# Substitutions in a minibinder against the copper chaperone PCu(A)C

Target, PCu(A)C from Alphaproteobacteria: MRLHAVPAALLALGLAATSPAHAHDYKAGPLKIGHPWSRATPGGARVAAGYLTVTNTGTEPDRLTGGAIEAAGRGELHTMSMEGGVMKMAPLADGLAIPPGQTVTLAPSGHHLMFLDLTTPLKKGERVKGTLRFERAGTVPVEFAVESLAAKAPETRSEKGPEAHDHGGHDHGH

Starting minibinder, 66 residues: EDEDDKGKELLARKRFRRVGLNWELIARRKGDDIYIKLKVNDKVYKFQAPGNVYMAIIIINYVLSQ

Modelled complex:
């Protein structure tokens, strides 16, 4: 629980002025984890979905084996594939390989995390604490940004953070 | 449509409006498999999953990504 006061002071200066509401990257050794997100759930929903990207910048393969969020009892990896005009859903029991130099994407049109036994609805604008499990990199704490029911990806539209302290004069003018 | 329903037990039928579209979800079971028809206005999407799964969120997310 103890934080370093000196680093906090520097972070406060650099971050206070520029952070739009968008998902952040996470790092676990050579893995870059981009933009974990979910969609808001309708009332009474018992399942939520998790999406993200993972880039392996290292030379060793890794494997995403699972994930979880605090609002759900368990999580599973699943995929979808088209077969004879029918979309077949199946678990990825052996996980999802992340070869060196590759980016693997979990998105509504393909691979996804499925969070089961949801205990509270996910509401737009929330960030939900969770974890990702990797075979080599281990367990990584992350937050899933909860997007609208219609979202295709986390909001990253206010990219404008060009330099460290470029005046955000093109920010959205509150 | 009707012919796909032979030998399957109706589990659920729901109609709802989401993202300005009319949806109808029909779930049926045969053996160990769950079969879902999702109608979005005039389009029908068909899904199959083993076991008892809460797949509605996943299939809705898929259709919305199209």
């Amino acid at each position: 629980m103890r934080l370093h006061a000196v680093p906090a002071a520097l972070l406060a200066l650099g971050l206070a002025a520029t952070s739009p509401a968008h998902a952040h990257d996470y790092k676990a050794g050579p893995l870059k984890i981009g933009h974990p997100w979910s969609r808001a759930t309708p009332g009474g929903a018992r399942v939520a979905a998790g999406y993200l990207t993972v880039t392996n910048t290292g030379t060793e393969p890794d494997r995403l084996t699972g994930g979880a969020i605090e609002a759900a009892g368990r999580g599973e990896l699943h995929t979808m594939s088209m077969e004879g005009g029918v979309m077949k859903m199946a678990p990825l029991a052996d996980g999802l390989a992340i070869p060196p130099g590759q980016t693997v994407t979990l998105a509504p049109s393909g691979h996804h995390l499925m969070f089961l036994d949801l205990t509270t609805p996910l509401k737009k604008g929330e960030r939900v604490k969770g974890t990702l499990r990797f075979e080599r990199a281990g367990t990584v704490p992350v937050e899933f940004a909860v997007e609208s029911l219609a979202a295709k990806a986390p909001e990253t539209r206010s990219e404008k953070g060009p330099e460290a302290h470029d005046h955000g004069g093109h920010d959205h003018g509150h | 449509e009707d012919e796909d329903d032979k030998g399957k037990e109706l589990l659920a039928r729901k109609r709802f409006r989401r993202v300005g579209l009319n949806w109808e979800l029909i779930a049926r079971r045969k053996g160990d498999d769950i079969y879902i028809k999702l109608k979005v206005n005039d389009k029908v999407y068909k899904f199959q999953a083993p076991g008892n799964v809460y797949m509605a969120i996943i299939i809705i997310n898929y259709v919305l990504s199209q």

The starting binder meets the target in two ways. Its strand 4 pairs with the target strand running from Val86 to Met89, using the backbones of binder Lys46 and Gln48. Its helix lies across a largely nonpolar surface that includes target Pro42, Val47, Ala49, Met80, Met87, Met89, His112 and Met114, with binder Asn61 hydrogen bonding to target Arg39 and Tyr51.

All structures and outcomes here are computed predictions, not laboratory measurements. Each mutant is made from the best design so far and compared with it.

## Ile58Pro

Binder Ile58 sits in the helix, against target Ala49, Met89, His112 and Met114. With proline in its place, predicted affinity rises, and the substitution is carried forward.

Pro58 keeps these contacts except the one with target Ala49. The binder shifts, and its Tyr54 gains contact with target Arg46. Proline usually strains a helix, so the benefit may come from the way a compact side chain lets this helix settle on the target.

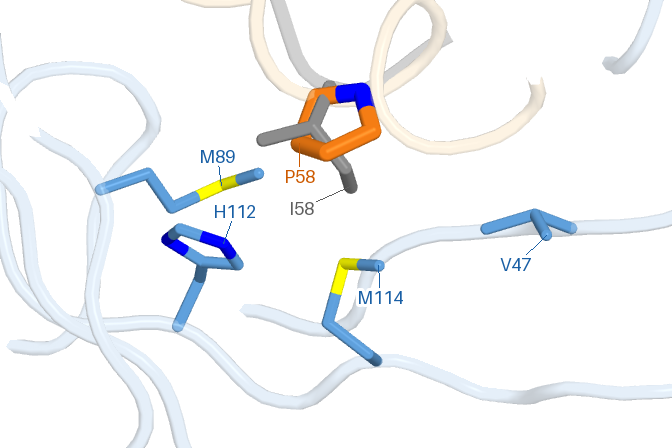
Ile58Pro, with the old binder laid onto the new pose, showing the old side chain in gray, the new one in orange and target Val47, Met89, His112 and Met114 in blue. Dashes in these pictures mark polar contacts in a single prediction; the text goes by what most predictions agree on, which may be fewer bonds.

## Trp23Tyr

Trp23, in binder strand 2, has no lasting contact with the target. Tyrosine here is predicted to be severely damaging, so tryptophan stays.

The mutant cannot be placed on the target with confidence. One possibility is that the large indole ring supports the binder's own fold in a way that the smaller phenol cannot.

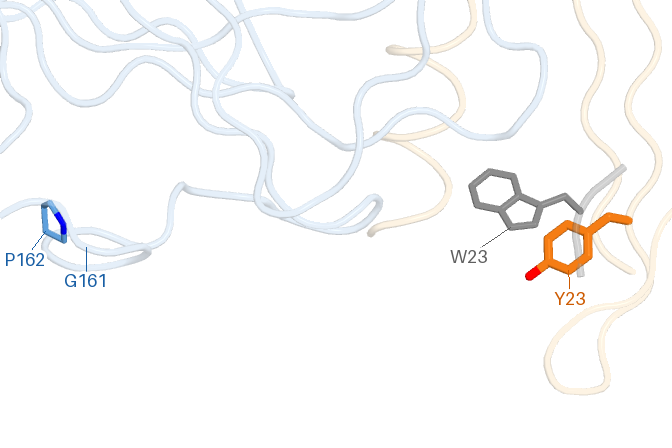
Trp23Tyr, shown with target Gly161 and Pro162.

## Leu21Lys

Binder Leu21 also lies in strand 2 without steadily touching the target. Changing it to lysine is predicted to be tolerated, but brings no clear gain and is not kept.

The pose moves, and lysine likewise finds no regular partner. The position is probably exposed enough to accommodate a charge.

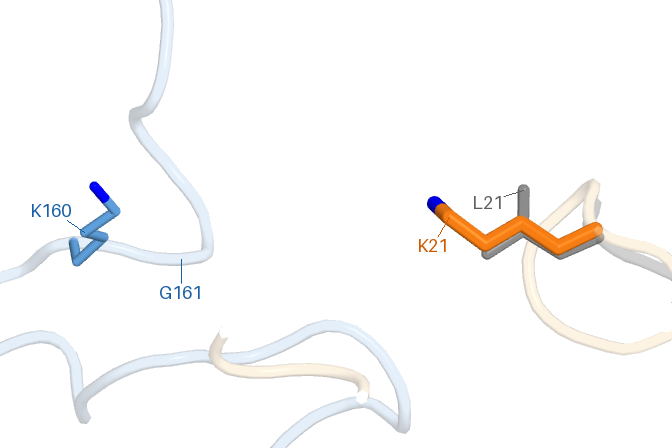
Leu21Lys, shown with target Lys160 and Gly161.

## Leu38Arg

In binder strand 3, arginine replaces Leu38, which makes no consistent target contact. Predicted affinity falls sharply, and leucine is retained.

No reliable pose emerges. If the leucine faces the binder's core, a long, charged side chain would disrupt the packing that holds sheet and helix together.

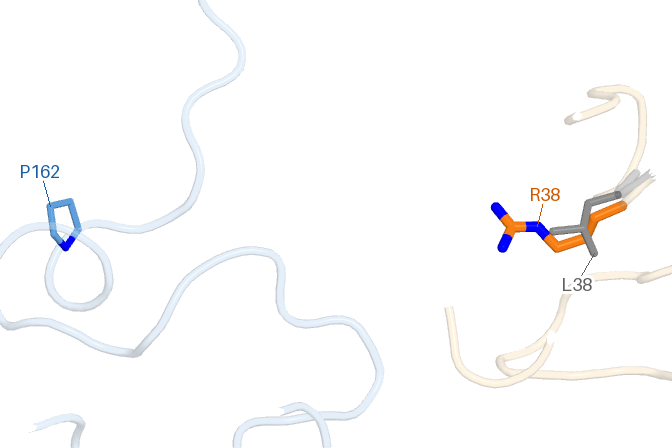
Leu38Arg, shown with target Pro162.

## Gln48Tyr

Binder Gln48, in strand 4, forms backbone hydrogen bonds with target Met87 and Met89 and rests against Lys88. The tyrosine mutant is inferior by the score and is set aside.

Tyr48 preserves these interactions and also reaches target Val86, in a shifted pose. Added contact is therefore not enough. The rigid ring may fit beside the target strand less comfortably than flexible, polar glutamine.

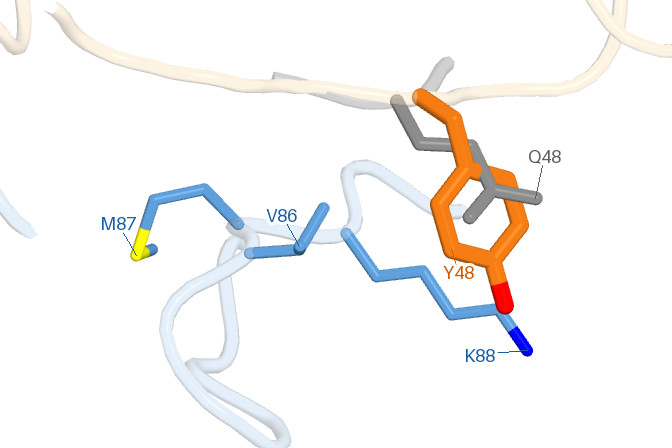
Gln48Tyr beside target Val86, Met87 and Lys88.

## Gln48Leu

The same binder glutamine, lying along target Met87, Lys88 and Met89, now becomes leucine. This is expected to reduce affinity, and Gln48 remains.

Leu48 keeps the strand pairing and the contact with target Lys88, but the binder moves and its Tyr54 loses target Arg46 and Val47. Exchanging an amide for a branched hydrocarbon on the strand may thus disturb how the helix sits.

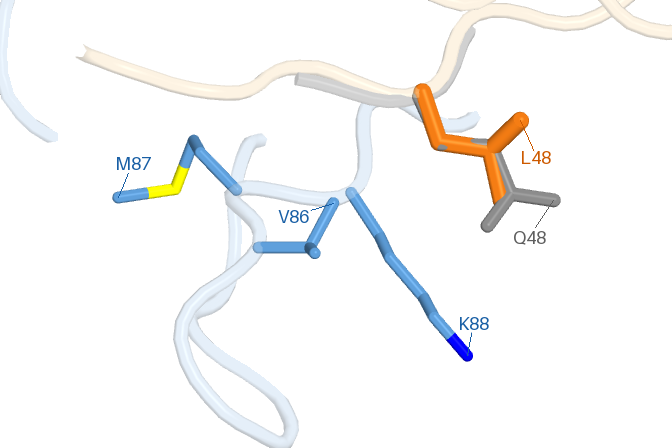
Gln48Leu beside target Val86, Met87 and Lys88.

## Pro58Leu

Pro58 of the binder helix touches target Met89, His112 and Met114. With leucine, predicted affinity falls steeply, so proline stays.

The pose is too uncertain to assign new contacts. Size alone is an unlikely cause, since the equally large isoleucine fits here in the starting design. Leucine branches farther from the backbone, and that shape may suit the pocket poorly.

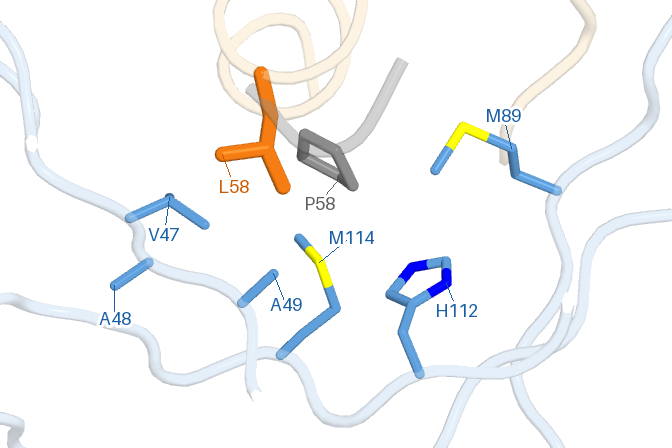
Pro58Leu among target Val47, Ala48, Ala49, Met89, His112 and Met114.

## Ile26Thr

Binder Ile26, in strand 2, has no regular partner on the target. Threonine leaves predicted affinity about level and is not adopted.

Although the pose shifts, Thr26 also stays out of the interface. Both residues branch at the beta carbon and suit strands, which may explain why the exchange matters little.

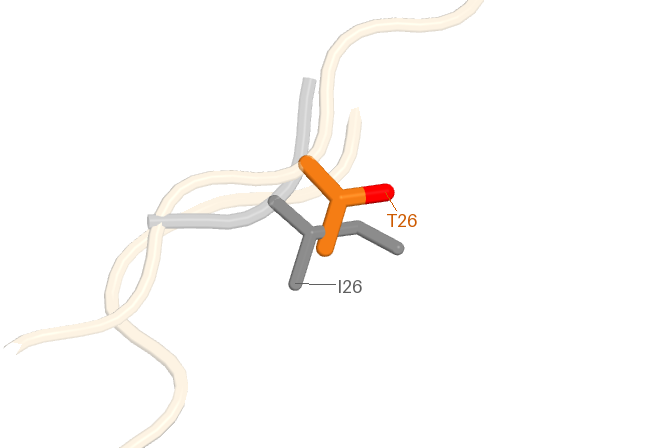
Ile26Thr, with no target residue near enough to be drawn.

## Asn61Glu

From the binder helix, Asn61 lies against target Arg39 and hydrogen bonds to it and to Tyr51, with a backbone hydrogen bond to Arg39 as well. Glutamate is predicted to be damaging, and asparagine is kept.

Glu61 touches both target residues, forming a salt bridge with Arg39 and a hydrogen bond with Tyr51. However, the backbone bond disappears, the pose shifts and binder Leu64 loses target Arg39. The charge pair apparently does not make up for the fit that the shorter amide allows.

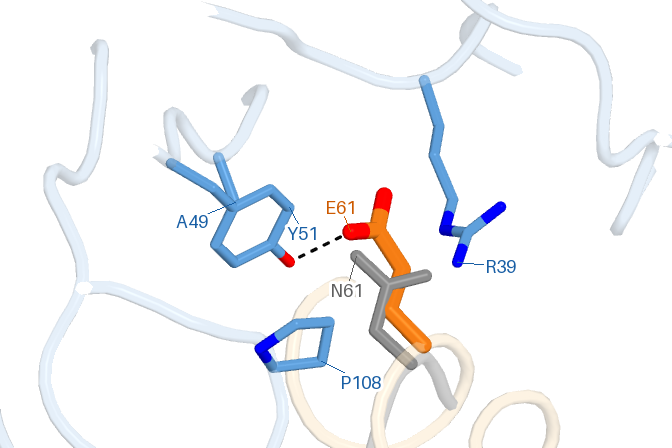
Asn61Glu with target Arg39, Ala49, Tyr51 and Pro108, the old binder laid onto the new pose.

## Leu25Ile

Leu25, in binder strand 2, makes no sustained target contact. Its isomer isoleucine is inferior by the score and is not carried forward.

Ile25 does not engage the target either. As the binder shifts, its Gln48 gains a hydrogen bond to target Lys88, while its Asn61 loses one to target Arg39. The altered branching may change internal packing and so affect the interface indirectly.

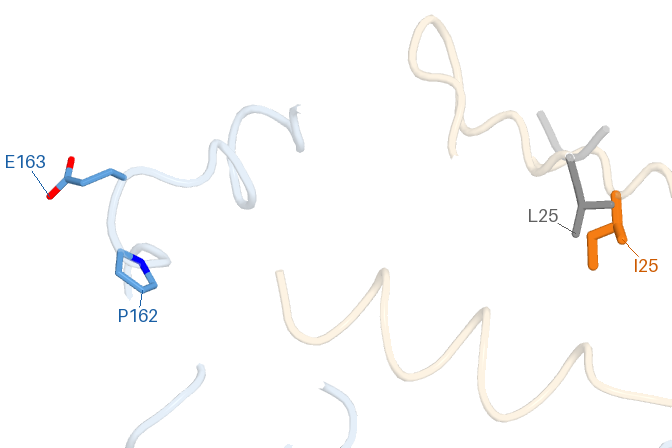
Leu25Ile, shown with target Pro162 and Glu163.

## Pro50Tyr

Binder Pro50, in strand 4, only grazes target Met89 and Pro91. Tyrosine is expected to reduce affinity greatly, and proline is retained.

There is no dependable model of the bound mutant. Proline may help steer the chain from the strand toward the helix, or the aromatic ring may lack room beside the target.

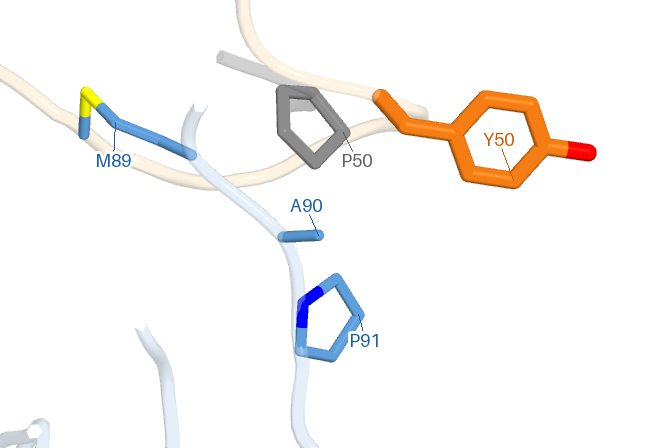
Pro50Tyr near target Met89, Ala90 and Pro91.

## Ser65Tyr

Near the end of the binder helix, Ser65 contacts target Pro108. The tyrosine mutant is far inferior by the score, so serine stays.

Its placement on the target is uncertain. A plausible reading is that the helix end comes too close to the target to admit a bulky ring.

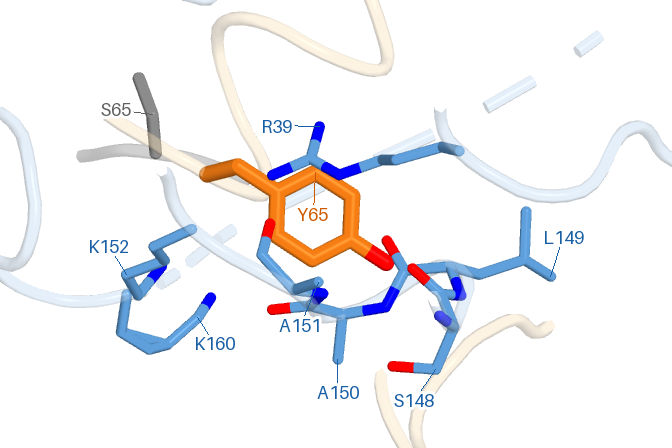
Ser65Tyr laid onto the earlier design's pose, with target Arg39, Ser148, Leu149, Ala150, Ala151, Lys152 and Lys160.

## Phe16Leu

Phe16 belongs to binder strand 1 and has no stable contact with the target. When it becomes leucine, predicted affinity falls, and the substitution is dropped.

Leu16 also lacks a target partner, but the pose changes. Binder Val19 loses target Ala150, and binder Leu64 loses target Arg39. The phenyl ring may brace the parts of the fold that present those residues.

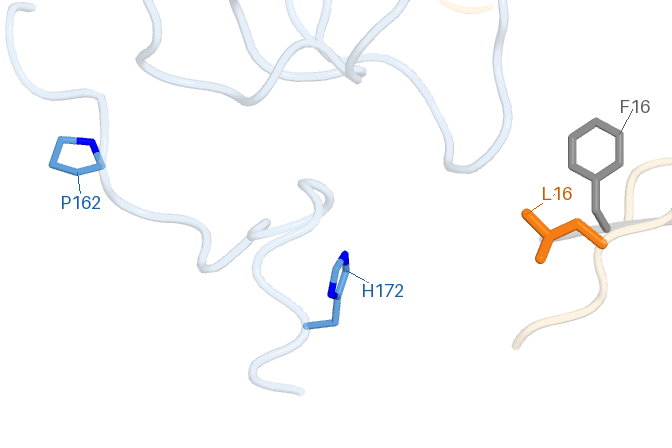
Phe16Leu, shown with target Pro162 and His172.

## Gln48Asp

Aspartate replaces binder Gln48, which pairs with target Met87 and Met89 and leans on Lys88. The substitution is predicted to be highly damaging and is not kept.

A salt bridge with target Lys88 might seem likely, but there is no trustworthy pose to support one. Aspartate is short and a poor strand former, so it may undermine the backbone pairing that survives with tyrosine and leucine.

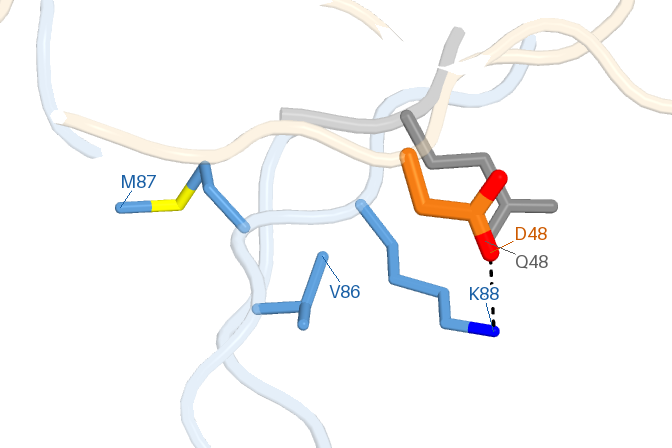
Gln48Asp beside target Val86, Met87 and Lys88.

## Lys46Gly

In the best design so far, Lys46 of binder strand 4 hydrogen bonds to target Met87, backbone to backbone. Predicted affinity falls a long way with glycine, and lysine remains.

No bound arrangement is predicted with confidence. Glycine could in principle make the same bond, but its flexibility probably loosens the strand. Even a backbone contact can depend on a side chain to favor the extended shape.

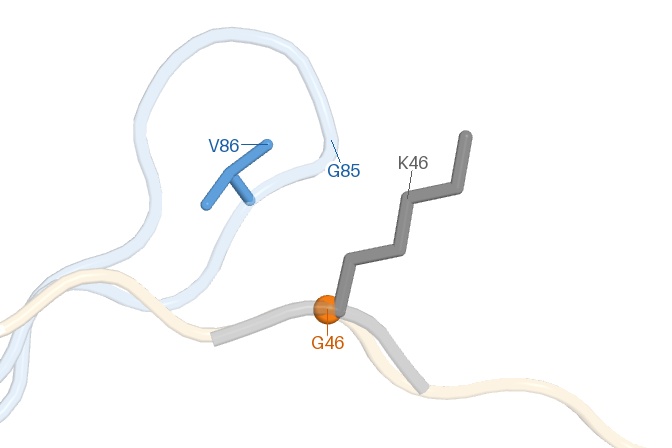
Lys46Gly laid onto the earlier design's pose, with target Gly85 and Val86.

## Ile59Phe

Binder Ile59, next to Pro58 in the helix, only brushes target Met80. Phenylalanine is predicted to be advantageous, and Ile58Pro/Ile59Phe becomes the best design so far.

Phe59 lies against target Met87. In the shifted pose, target Met80 gains contact with binder Pro58 and loses binder Tyr62, while binder Asn61 gives up a hydrogen bond to target Arg39. Aromatic rings pack well against methionine's flexible, sulfur-bearing side chain, which may outweigh those losses.

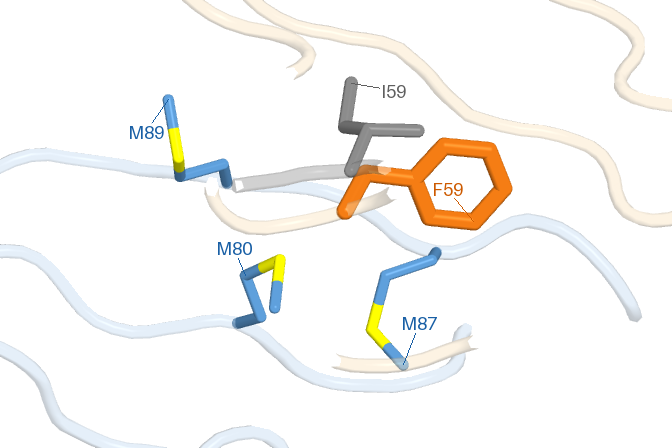
Ile59Phe among target Met80, Met87 and Met89.

## Gln48Phe

With Phe59 in place, binder Gln48 still bonds to the backbone of target Met87 and Met89 and touches Lys88. Phenylalanine at position 48 is expected to reduce affinity, so glutamine stays.

Phe48 holds the same contacts, but the binder moves. Its Phe59 gains target Met80 and Met89, while its Phe47 loses target Met89 and its Tyr54 loses target Ala45 and Arg46. As with tyrosine and leucine, the cost may lie in the overall seating, since the strand pairing persists.

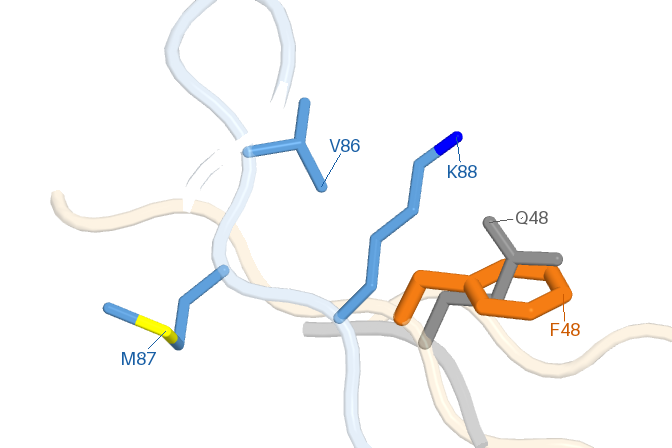
Gln48Phe beside target Val86, Met87 and Lys88.

## Pro58Ile

Binder Pro58 now contacts target Met80, Met89, His112 and Met114, and this substitution returns it to the starting isoleucine. The mutant is superior by the score and is carried forward.

Ile58 gives up target Met80, keeps the other contacts and adds target Val47 and Ala49. Binder Phe59 moves from target Met87 to Met80 and Met89, and binder Asn61 recovers its hydrogen bond to target Arg39. Binder Phe47 and Tyr54 lose target Met89 and Ala45, respectively.

Proline is thus favored beside Ile59, but isoleucine beside Phe59. The ring may seat the helix so that isoleucine can fill its pocket to better effect.

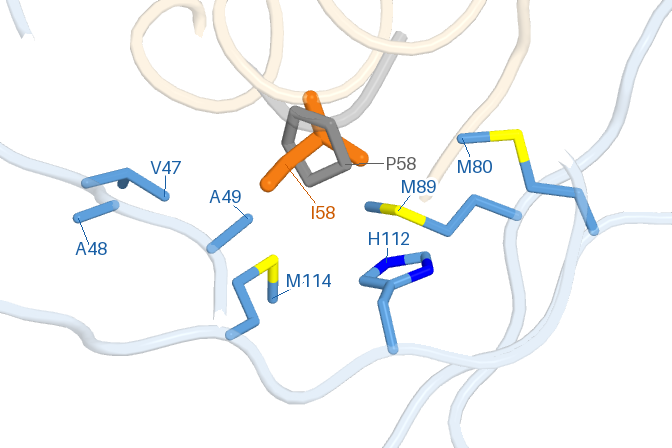
Pro58Ile among target Val47, Ala48, Ala49, Met80, Met89, His112 and Met114.

## The resulting design

The best design overall: EDEDDKGKELLARKRFRRVGLNWELIARRKGDDIYIKLKVNDKVYKFQAPGNVYMAIIFINYVLSQ

It differs from the start only by Ile59Phe, because the changes at position 58 cancel. That substitution alone therefore accounts for a large rise in predicted affinity, and the interface is modelled with confidence. Around the central strand and helix contacts, binder Arg18 touches target Pro42, and binder Val19 meets target Leu149 and Ala150.

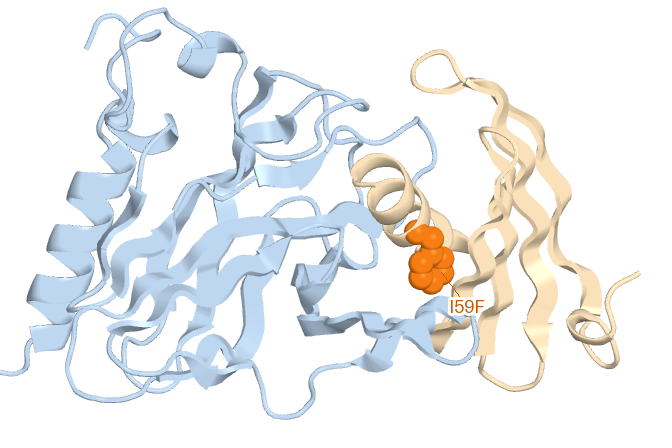
The whole final complex, with the target in pale blue, the binder in pale orange and the Ile59Phe side chain as orange spheres.

## What this target wants from a binder

The predictions favor a strand that pairs with target Met87 and Met89 through binder positions 46 and 48. Lysine is much preferred to glycine at 46. At 48, neutral, flexible glutamine outranks tyrosine, leucine, phenylalanine and especially aspartate.

They also favor a helix with closely fitting nonpolar side chains. An aromatic ring at binder position 59 covers target Met80 and Met89, while isoleucine at 58 spans target Val47, Ala49, Met89, His112 and Met114. These positions are best judged together: beside Ile59, proline is preferred at 58 and leucine fares very poorly. Binder Met55 and Tyr62 also cover the methionine patch, though no alternatives are tested there. At target Arg39 and Tyr51, the short amide of binder Asn61 is favored over glutamate's charge.

Finally, the predictions argue against bulky rings at binder Pro50 and Ser65, and for preserving binder Phe16, Trp23, Leu25 and Leu38, which probably support the fold behind the interface. Binder positions 21 and 26 tolerate the polar residues tried, with no clear change in predicted affinity.